Mutating a nanobody against a DUF192 domain

A loop tryptophan, flanked by a phenylalanine and a methionine, is the landmark of this site on a DUF192 domain-containing protein from Paracoccaceae. Everything said here about structures and binding comes from computer predictions, with nothing measured.

Target sequence: MLCIERPEGPLRLSVEIADTEAERESGLMGRDHLDPGSGMIFVYPGPRTVAFWMHDTPLPLDMLFIDATGRILTIHPDARPYDETPIWSGGPIQYVLEIAGGQAAALGLAPGQRVLPLD

Starting nanobody: EVQLVESGGGLVKPGGSLRLSCAASGFTFSDYYMAWFRQAPGKEREFVSAINTDGRTFYVDSVKGRFTISRDNAKNSLYLQMNSLRAEDTAVYYCAAFRFYGSNDNGDIYWGQGTLVTVSS

The two are predicted to dock like this:
């Protein structure tokens, strides 16, 4: 479970955790369903600039790039299924949250909001 | 150590052409996704073009039909042929190298120091 602090009140998300190299490599590949209010959090051992893509990913996703302090640095909305164009973090991050495409806007998520609990 | 060194930038008139090069060392070039980004003064760095390990290419809409990305794995080199240049193409152009593991994972991104392209009358 994650909590995201928003002006309209805290939001809870049910997330799978990808915190090993093998888990991060698998990601949401081949998934054909992701419930609203669910997602995957990618956890890195330390801050880094990263690139993501939609290789072999049939679901549209919103990607939230989160810095080491737990704040949303940038949001990439509506990444297109199977689009191998690189989506890059824009700066050093330690976490990436993927949720169903459109959910970031629907849930009022924005850069600067804090995501808890994060290690 | 990883190095990416861009060259080929300069001043060119609208409608002109330039060819950018990026010489890479310190990694197995053929295993990396290669890309060009650009940053205009006062703007954020934006994606221009990429070429994957299998030679498949990707372009931002504003450069399609005008820019051509290519790579030469034997020479560890990345190229960008820029034709029909416009004033809005003025930017520092950066070579980038990154590697994907699996389907939607990420890897470290390596950057060059950039080469300036100025398109002006």
């Amino acid at each position: 479970m994650l909590c995201i602090e928003r002006p309209e009140g805290p939001l809870r998300l049910s997330v799978e955790i990808a915190d090993t190299e093998a888990e991060r490599e698998s990601g949401l590949m081949g998934r054909d369903h992701l419930d609203p209010g669910s997602g995957m959090i990618f956890v890195y051992p330390g801050p880094r600039t990263v690139a993501f893509w939609m290789h072999d990913t049939p679901l549209p996703l919103d990607m939230l790039f989160i810095d080491a302090t737990g704040r949303i640095l940038t949001i990439h909305p509506d990444a297109r299924p199977y689009d191998e164009t690189p989506i890059w973090s824009g700066g050093p991050i330690q976490y990436v949250l993927e949720i169903a495409g459109g959910q970031a806007a629907a849930l009022g998520l924005a850069p600067g909001q804090r995501v808890l609990p994060l290690d | 150590e990883v190095q990416l060194v861009e060259s080929g930038g300069g001043l060119v008139k609208p409608g002109g052409s330039l060819r950018l090069s990026c010489a890479a060392s310190g990694f197995t070039f053929s295993d990396y996704y290669m890309a060009w980004f650009r940053q205009a003064p006062g703007k954020e760095r934006e994606f221009v073009s990429a070429i994957n390990t299998d030679g498949r290419t990707f372009y931002v809409d504003s450069v399609k039909g005008r820019f051509t990305i290519s790579r030469d794995n034997a020479k560890n080199s990345l190229y960008l042929q820029m034709n029909s240049l416009r004033a809005e193409d003025t930017a520092v152009y950066y070579c980038a190298a990154f590697r994907f593991y699996g389907s939607n994972d990420n890897g470290d991104i390596y950057w060059g120091q950039g080469t300036l392209v100025t398109v002006s009358s």

That tryptophan is target W53, which initially touches binder Y33 in CDR1 and F100 and N104 in CDR3. CDR3 also reaches the target helix carrying R24 and E25, while CDR2 and the framework cover the target loop from E84 to W88. Each variant is built from and compared with the incumbent, the best design so far.

Variant 1. With Y101F, G102T and I109T in CDR3, in silico affinity declines relative to the starting design. Binder Y101 originally rests against target E25, G102 grazes target W53, and I109 covers target T49, V50 and W88. The variant cannot be placed reliably, so crowding at 102 and lost hydrophobic surface at 109 are only guesses.

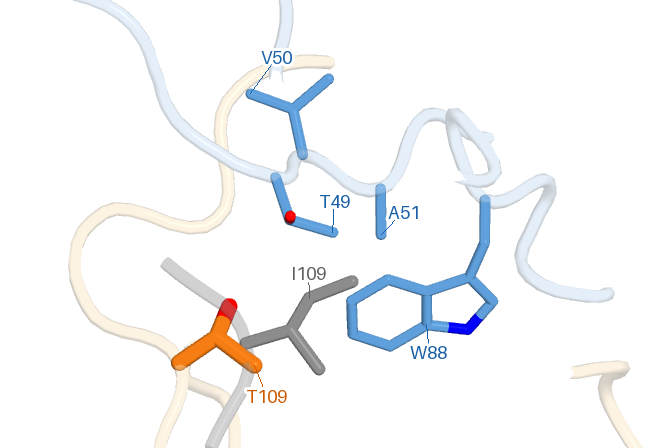
Binder I109T near target T49, V50 and W88, with the old side chain gray, the new one orange and target residues blue. Dashes in these pictures mark polar contacts in a single prediction; a bond that most other predictions lack is treated as absent in the text.

Variant 2. Once Y101K, S103T and N106R are made in CDR3, the binder is expected to grip more loosely than the incumbent. Binder S103 had backbone hydrogen bonds to target E25, W53 and H55, and binder N106 bonded to target Y44. Larger side chains might disturb these bonds, but there is no dependable pose to check.

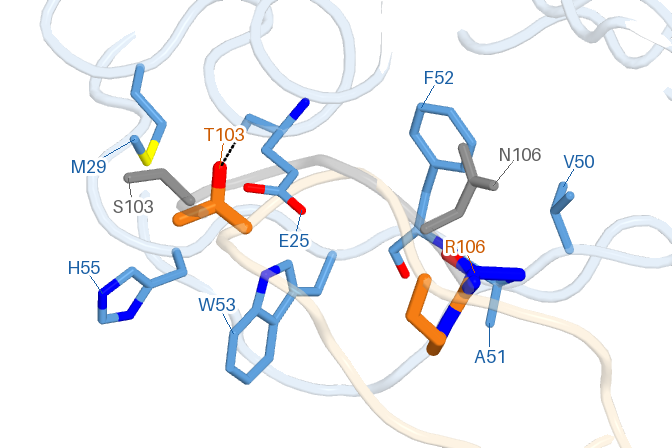
Binder S103T and N106R with target E25, M29, F52, W53 and H55.

Variant 3. With A50V in CDR2 and G107A and I109Y in CDR3, the modelled grip loosens. In the incumbent, binder A50 sits against target P86, while binder G107 and I109 lie along target T49 and V50. All three mutations add bulk, which may fit poorly, though the new arrangement is uncertain.

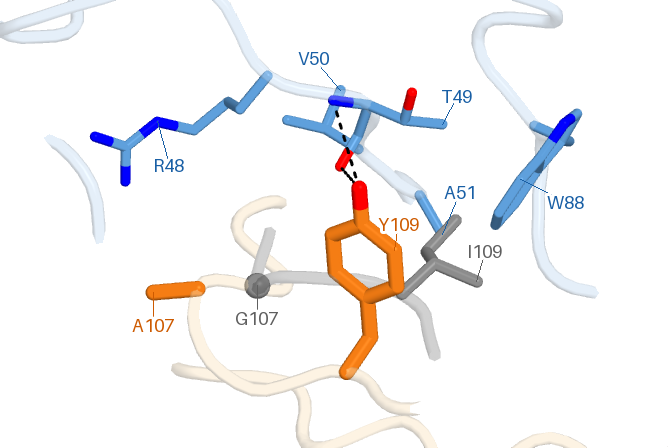
Binder I109Y and G107A beside target T49, V50, A51 and W88.

Variant 4. Binding-wise, the Y33F, F98P and S103D variant is predicted to be impaired. Y33F removes the hydroxyl that bonded to the backbone of target E84, and F98P removes a CDR3 ring from target A51 and P86. S103D also brings negative charge near target E25. Without a trustworthy pose, any of these could be responsible.

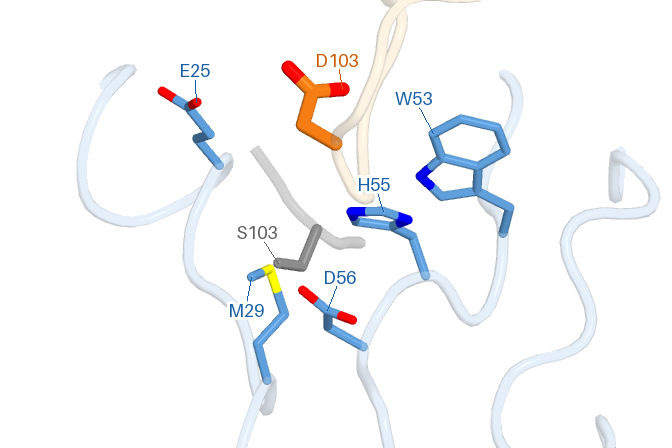
Binder S103D among target E25, M29, W53, H55 and D56.

Variant 5. S103F and N104D are predicted to leave the binder less able to bind. Binder N104 had hydrogen bonded to target E98, which an aspartate would probably repel, and phenylalanine needs far more room than the serine beside target M29 and H55. The new contacts are unresolved, and the starting design remains the incumbent.

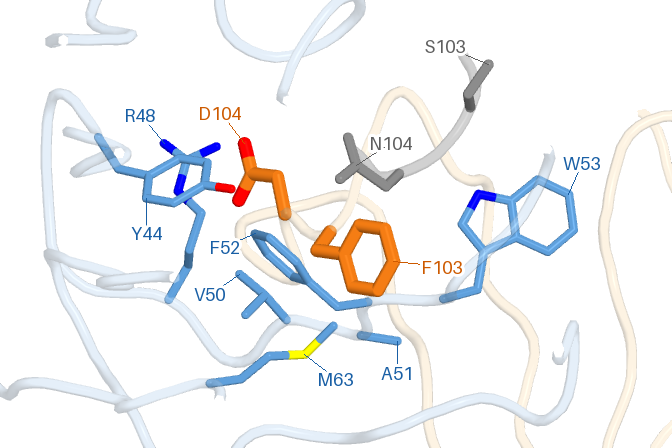
Binder S103F and N104D, laid onto the earlier design's pose, with target Y44, F52, W53 and M63.

Variant 6. The computed affinity of the F100W, D105E and N106W variant declines. Binder F100 lay across target A51, F52 and W53, with binder N106 sharing the first two, so two tryptophans may overfill the patch. D105E retains a negative charge that was already close to target E25. No firm pose emerges to test either idea.

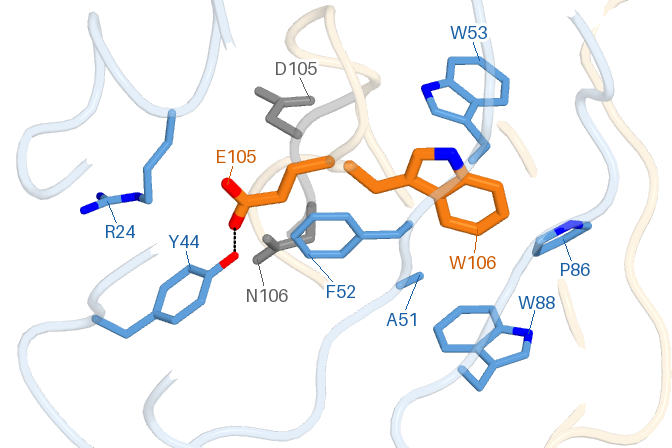
Binder D105E and N106W with target R24, Y44, F52 and W53.

Variant 7. Once Y101R and S103R are made, the binder is expected to grip far more tightly. Where tyrosine only leaned on target E25, binder R101 forms salt bridges with target E21 and E25. Binder R103 keeps backbone bonds to target E25 and W53 and reaches further than serine, touching target F52, hydrogen bonding to T57 and pairing with E98.

Long, positive side chains plausibly suit these acidic surroundings, although the two cannot be credited separately. Their neighbours adjust too: binder N104 now bonds to target R24 and Y44, and binder D108 loses its salt bridge to target R48. This becomes the incumbent.

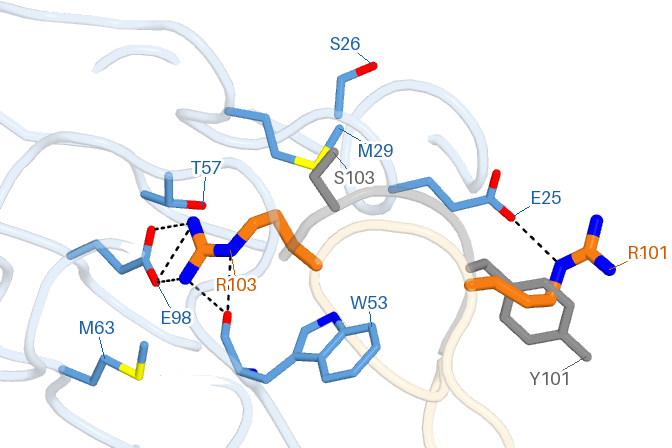
Binder S103R and Y101R with target E25, M29, W53, T57 and E98.

Variant 8. With R103T, N106Y and G107S, the predicted grip loosens sharply. Binder T103 still touches target M29 but gives up target T57 and E98. Binder Y106 trades bonds to target R24 and R48 for packing against Y44, V50 and F52, while binder S107 makes only glancing contact. Losing the arginine's reach is a likely cost that the new packing does not repay.

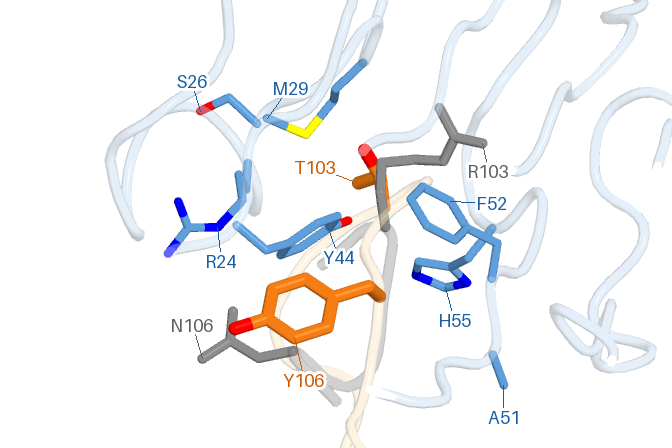
Binder R103T and N106Y with target R24, M29, Y44, F52 and H55.

Variant 9. For F98W, N104D and N106M, modelled binding is badly impaired. Despite its larger ring, binder W98 keeps only target P86, losing A51 and W88. Binder D104 loses the bond to the backbone of target R24, and binder M106 finds no steady partner. Binder R101 also parts from target E21, and new salt bridges elsewhere apparently cannot compensate.

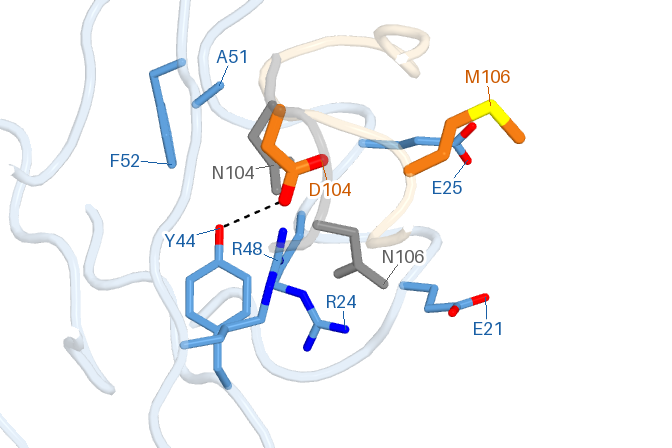
Binder N104D and N106M near target E21, R24, Y44 and F52.

Variant 10. R101S and G107D are predicted to leave the binder less able to hold the target. Binder S101 still hydrogen bonds to target E25, but both of the arginine's salt bridges disappear. Binder D107 places a carboxylate near target E21. Both mutations make CDR3 more negative beside acidic residues, which probably explains the decline.

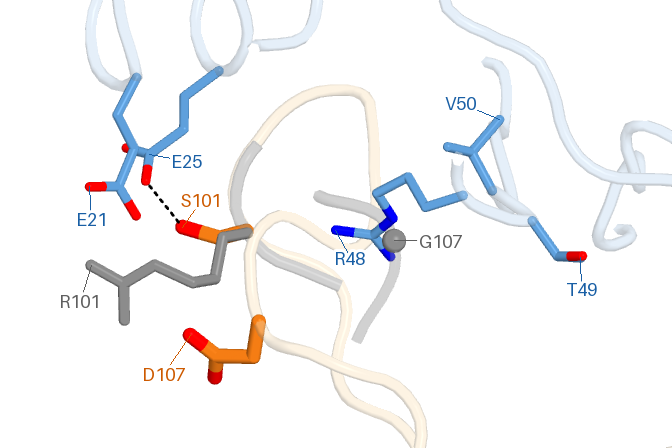
Binder R101S and G107D with target E21, E25 and R48.

Variant 11. In silico, the affinity of the G102S, R103F and D105E variant falls far below the incumbent's. Phenylalanine cannot replace the polar links from binder R103 to target T57 and E98. The other mutations might strain the backbone bonds from binder G102 to target W53 and from binder D105 to target A51, but the pose is too uncertain to tell.

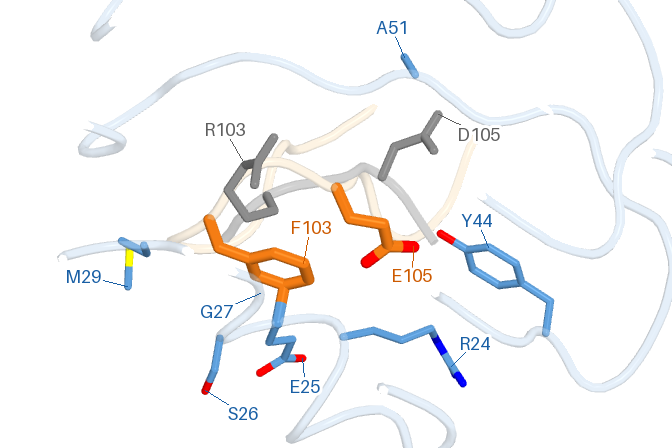
Binder R103F and D105E with target E25, M29, Y44 and A51.

Variant 12. Once Y33V, R56Y and D105L are made, the computed hold is much looser. Binder V33 no longer reaches target W53 and P86, and Y56 in CDR2 loses an already marginal contact with target E84. Binder L105 keeps only the backbone-to-backbone bond with target A51. Binder F98 also comes away from target A51 and P86, suggesting a broad loss of packing.

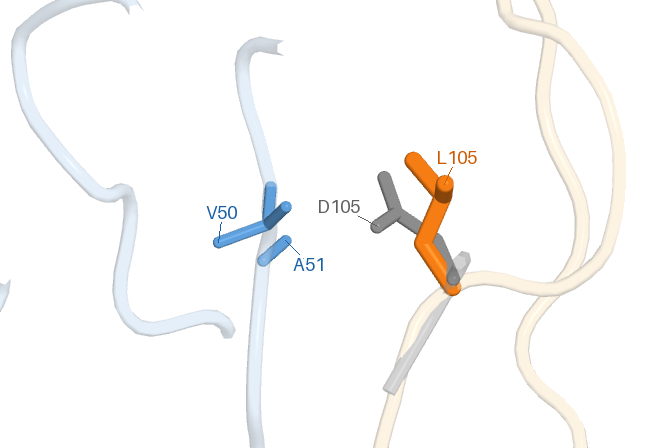
Binder D105L beside target V50 and A51.

Variant 13. With Y33K, F58E and N104S, the predicted grip tightens greatly. Binder K33 preserves the packing on target W53 and P86 and restores a bond to the backbone of E84 that the incumbent's tyrosine lacked. Lysine's long carbon chain and donor tip seem suited to both jobs. Binder S104 keeps target F52 but drops two hydrogen bonds, and E58 in CDR2 keeps target T85 while sitting near the like charge of E84, so neither obviously explains the gain.

The framework contacts shift as well: binder F47 moves from target W88 to T85 and P86, and binder R45 takes its place. All three mutations are carried forward.

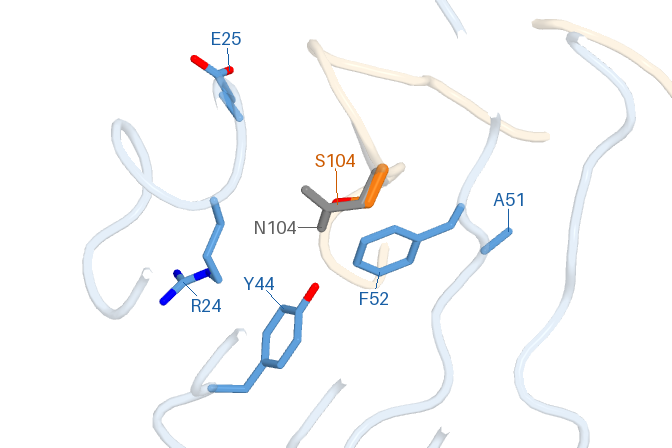
Binder N104S with target R24, Y44 and F52.

Variant 14. Binding-wise, K33F with D105S is predicted to be heavily impaired. Binder F33 covers target W53 and P86 but cannot donate the bond to E84, and the framework shift reverses. Binder S105 keeps both hydrogen bonds to target A51 while losing some packing. The missing donor is a reasonable suspect, though this pair alone cannot establish that.

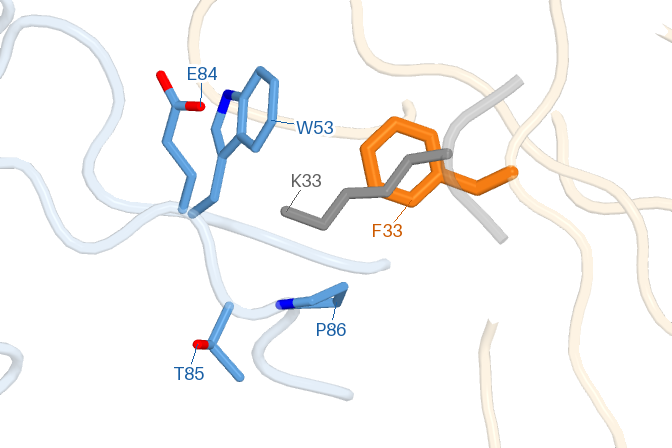
Binder K33F with target W53, E84, T85 and P86.

Variant 15. D31N, D105S and G107A are expected to leave the binder better able to bind, and the variant becomes the incumbent. Binder S105 again preserves the aspartate's bonds to target A51, while neither N31 in CDR1 nor A107 touches the target steadily. The contacts do not explain the gain, although shedding two negative charges may help at an acidic site. Since D105S is tolerated here, K33F looks the likelier problem in variant 14.

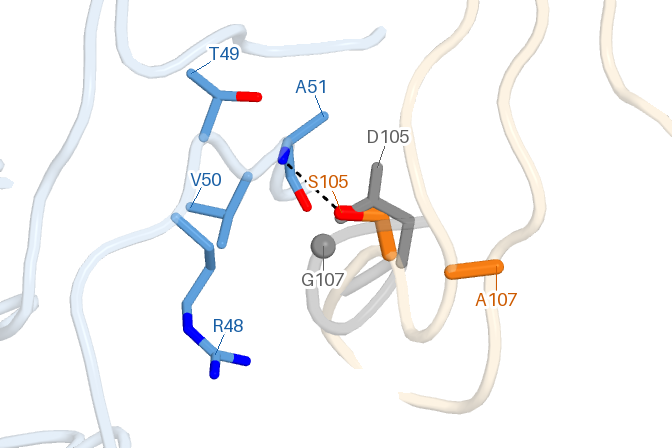
Binder D105S and G107A along target R48, T49, V50 and A51.

Variant 16. With K33F and S104N, computed affinity declines steeply. Binder N104 regains its bonds to target R24 and Y44, but binder F33 loses the bond to target E84. As in variant 14, binder R45 leaves target W88 and binder F47 returns to it. The repeated pattern points toward K33F, and shows that extra hydrogen bonds need not improve a prediction.

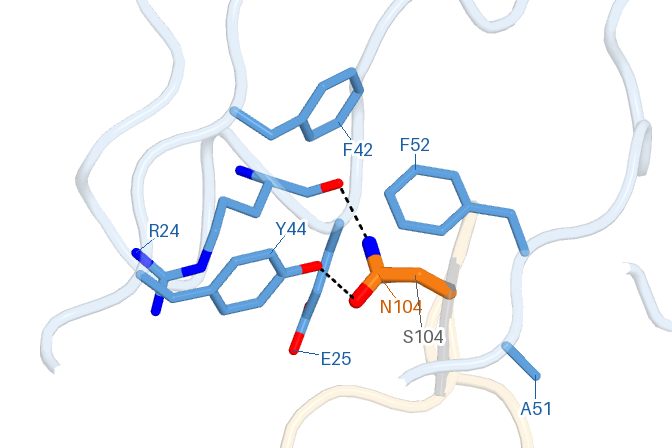
Binder S104N among target R24, F42, Y44 and F52.

The best design overall is variant 15, which is predicted to bind far better than the start. It carries D31N, Y33K, F58E, Y101R, S103R, N104S, D105S and G107A.

Final sequence: EVQLVESGGGLVKPGGSLRLSCAASGFTFSNYKMAWFRQAPGKEREFVSAINTDGRTEYVDSVKGRFTISRDNAKNSLYLQMNSLRAEDTAVYYCAAFRFRGRSSNADIYWGQGTLVTVSS

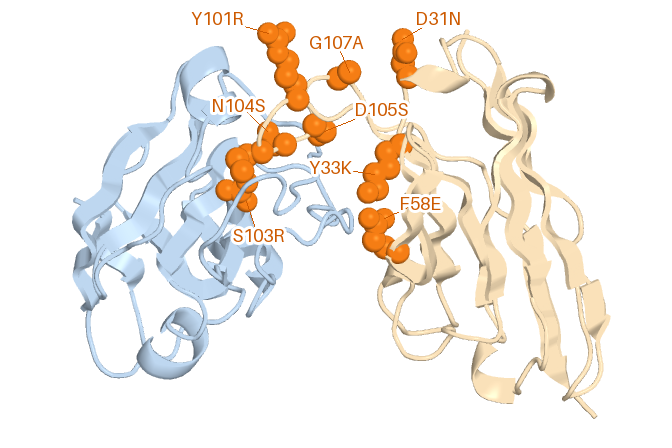
The whole final complex, with the target pale blue, the binder pale orange and side chains that differ from the start as orange spheres.

For this target, the predictions favor long, positive side chains in specific places: arginine at binder 103 to reach target T57 and E98, arginine at 101 beside target E25, and lysine at 33 to cross target W53 and P86 and bond to the E84 backbone. They also favor keeping binder F98 and F100 against target A51 and P86, F47 on target T85 and P86, and F37, R45 and W111 around target W88. Small residues seem to suit binder 102, 104 and 105, where CDR3 lies close along target A51 to W53.

The predictions disfavor variants with short or aromatic residues at binder 103, phenylalanine or valine at 33, new acidic residues in CDR3, or larger side chains at 98, 100 and 106. Every mutation was tested alongside others, so these preferences are inferred from combinations.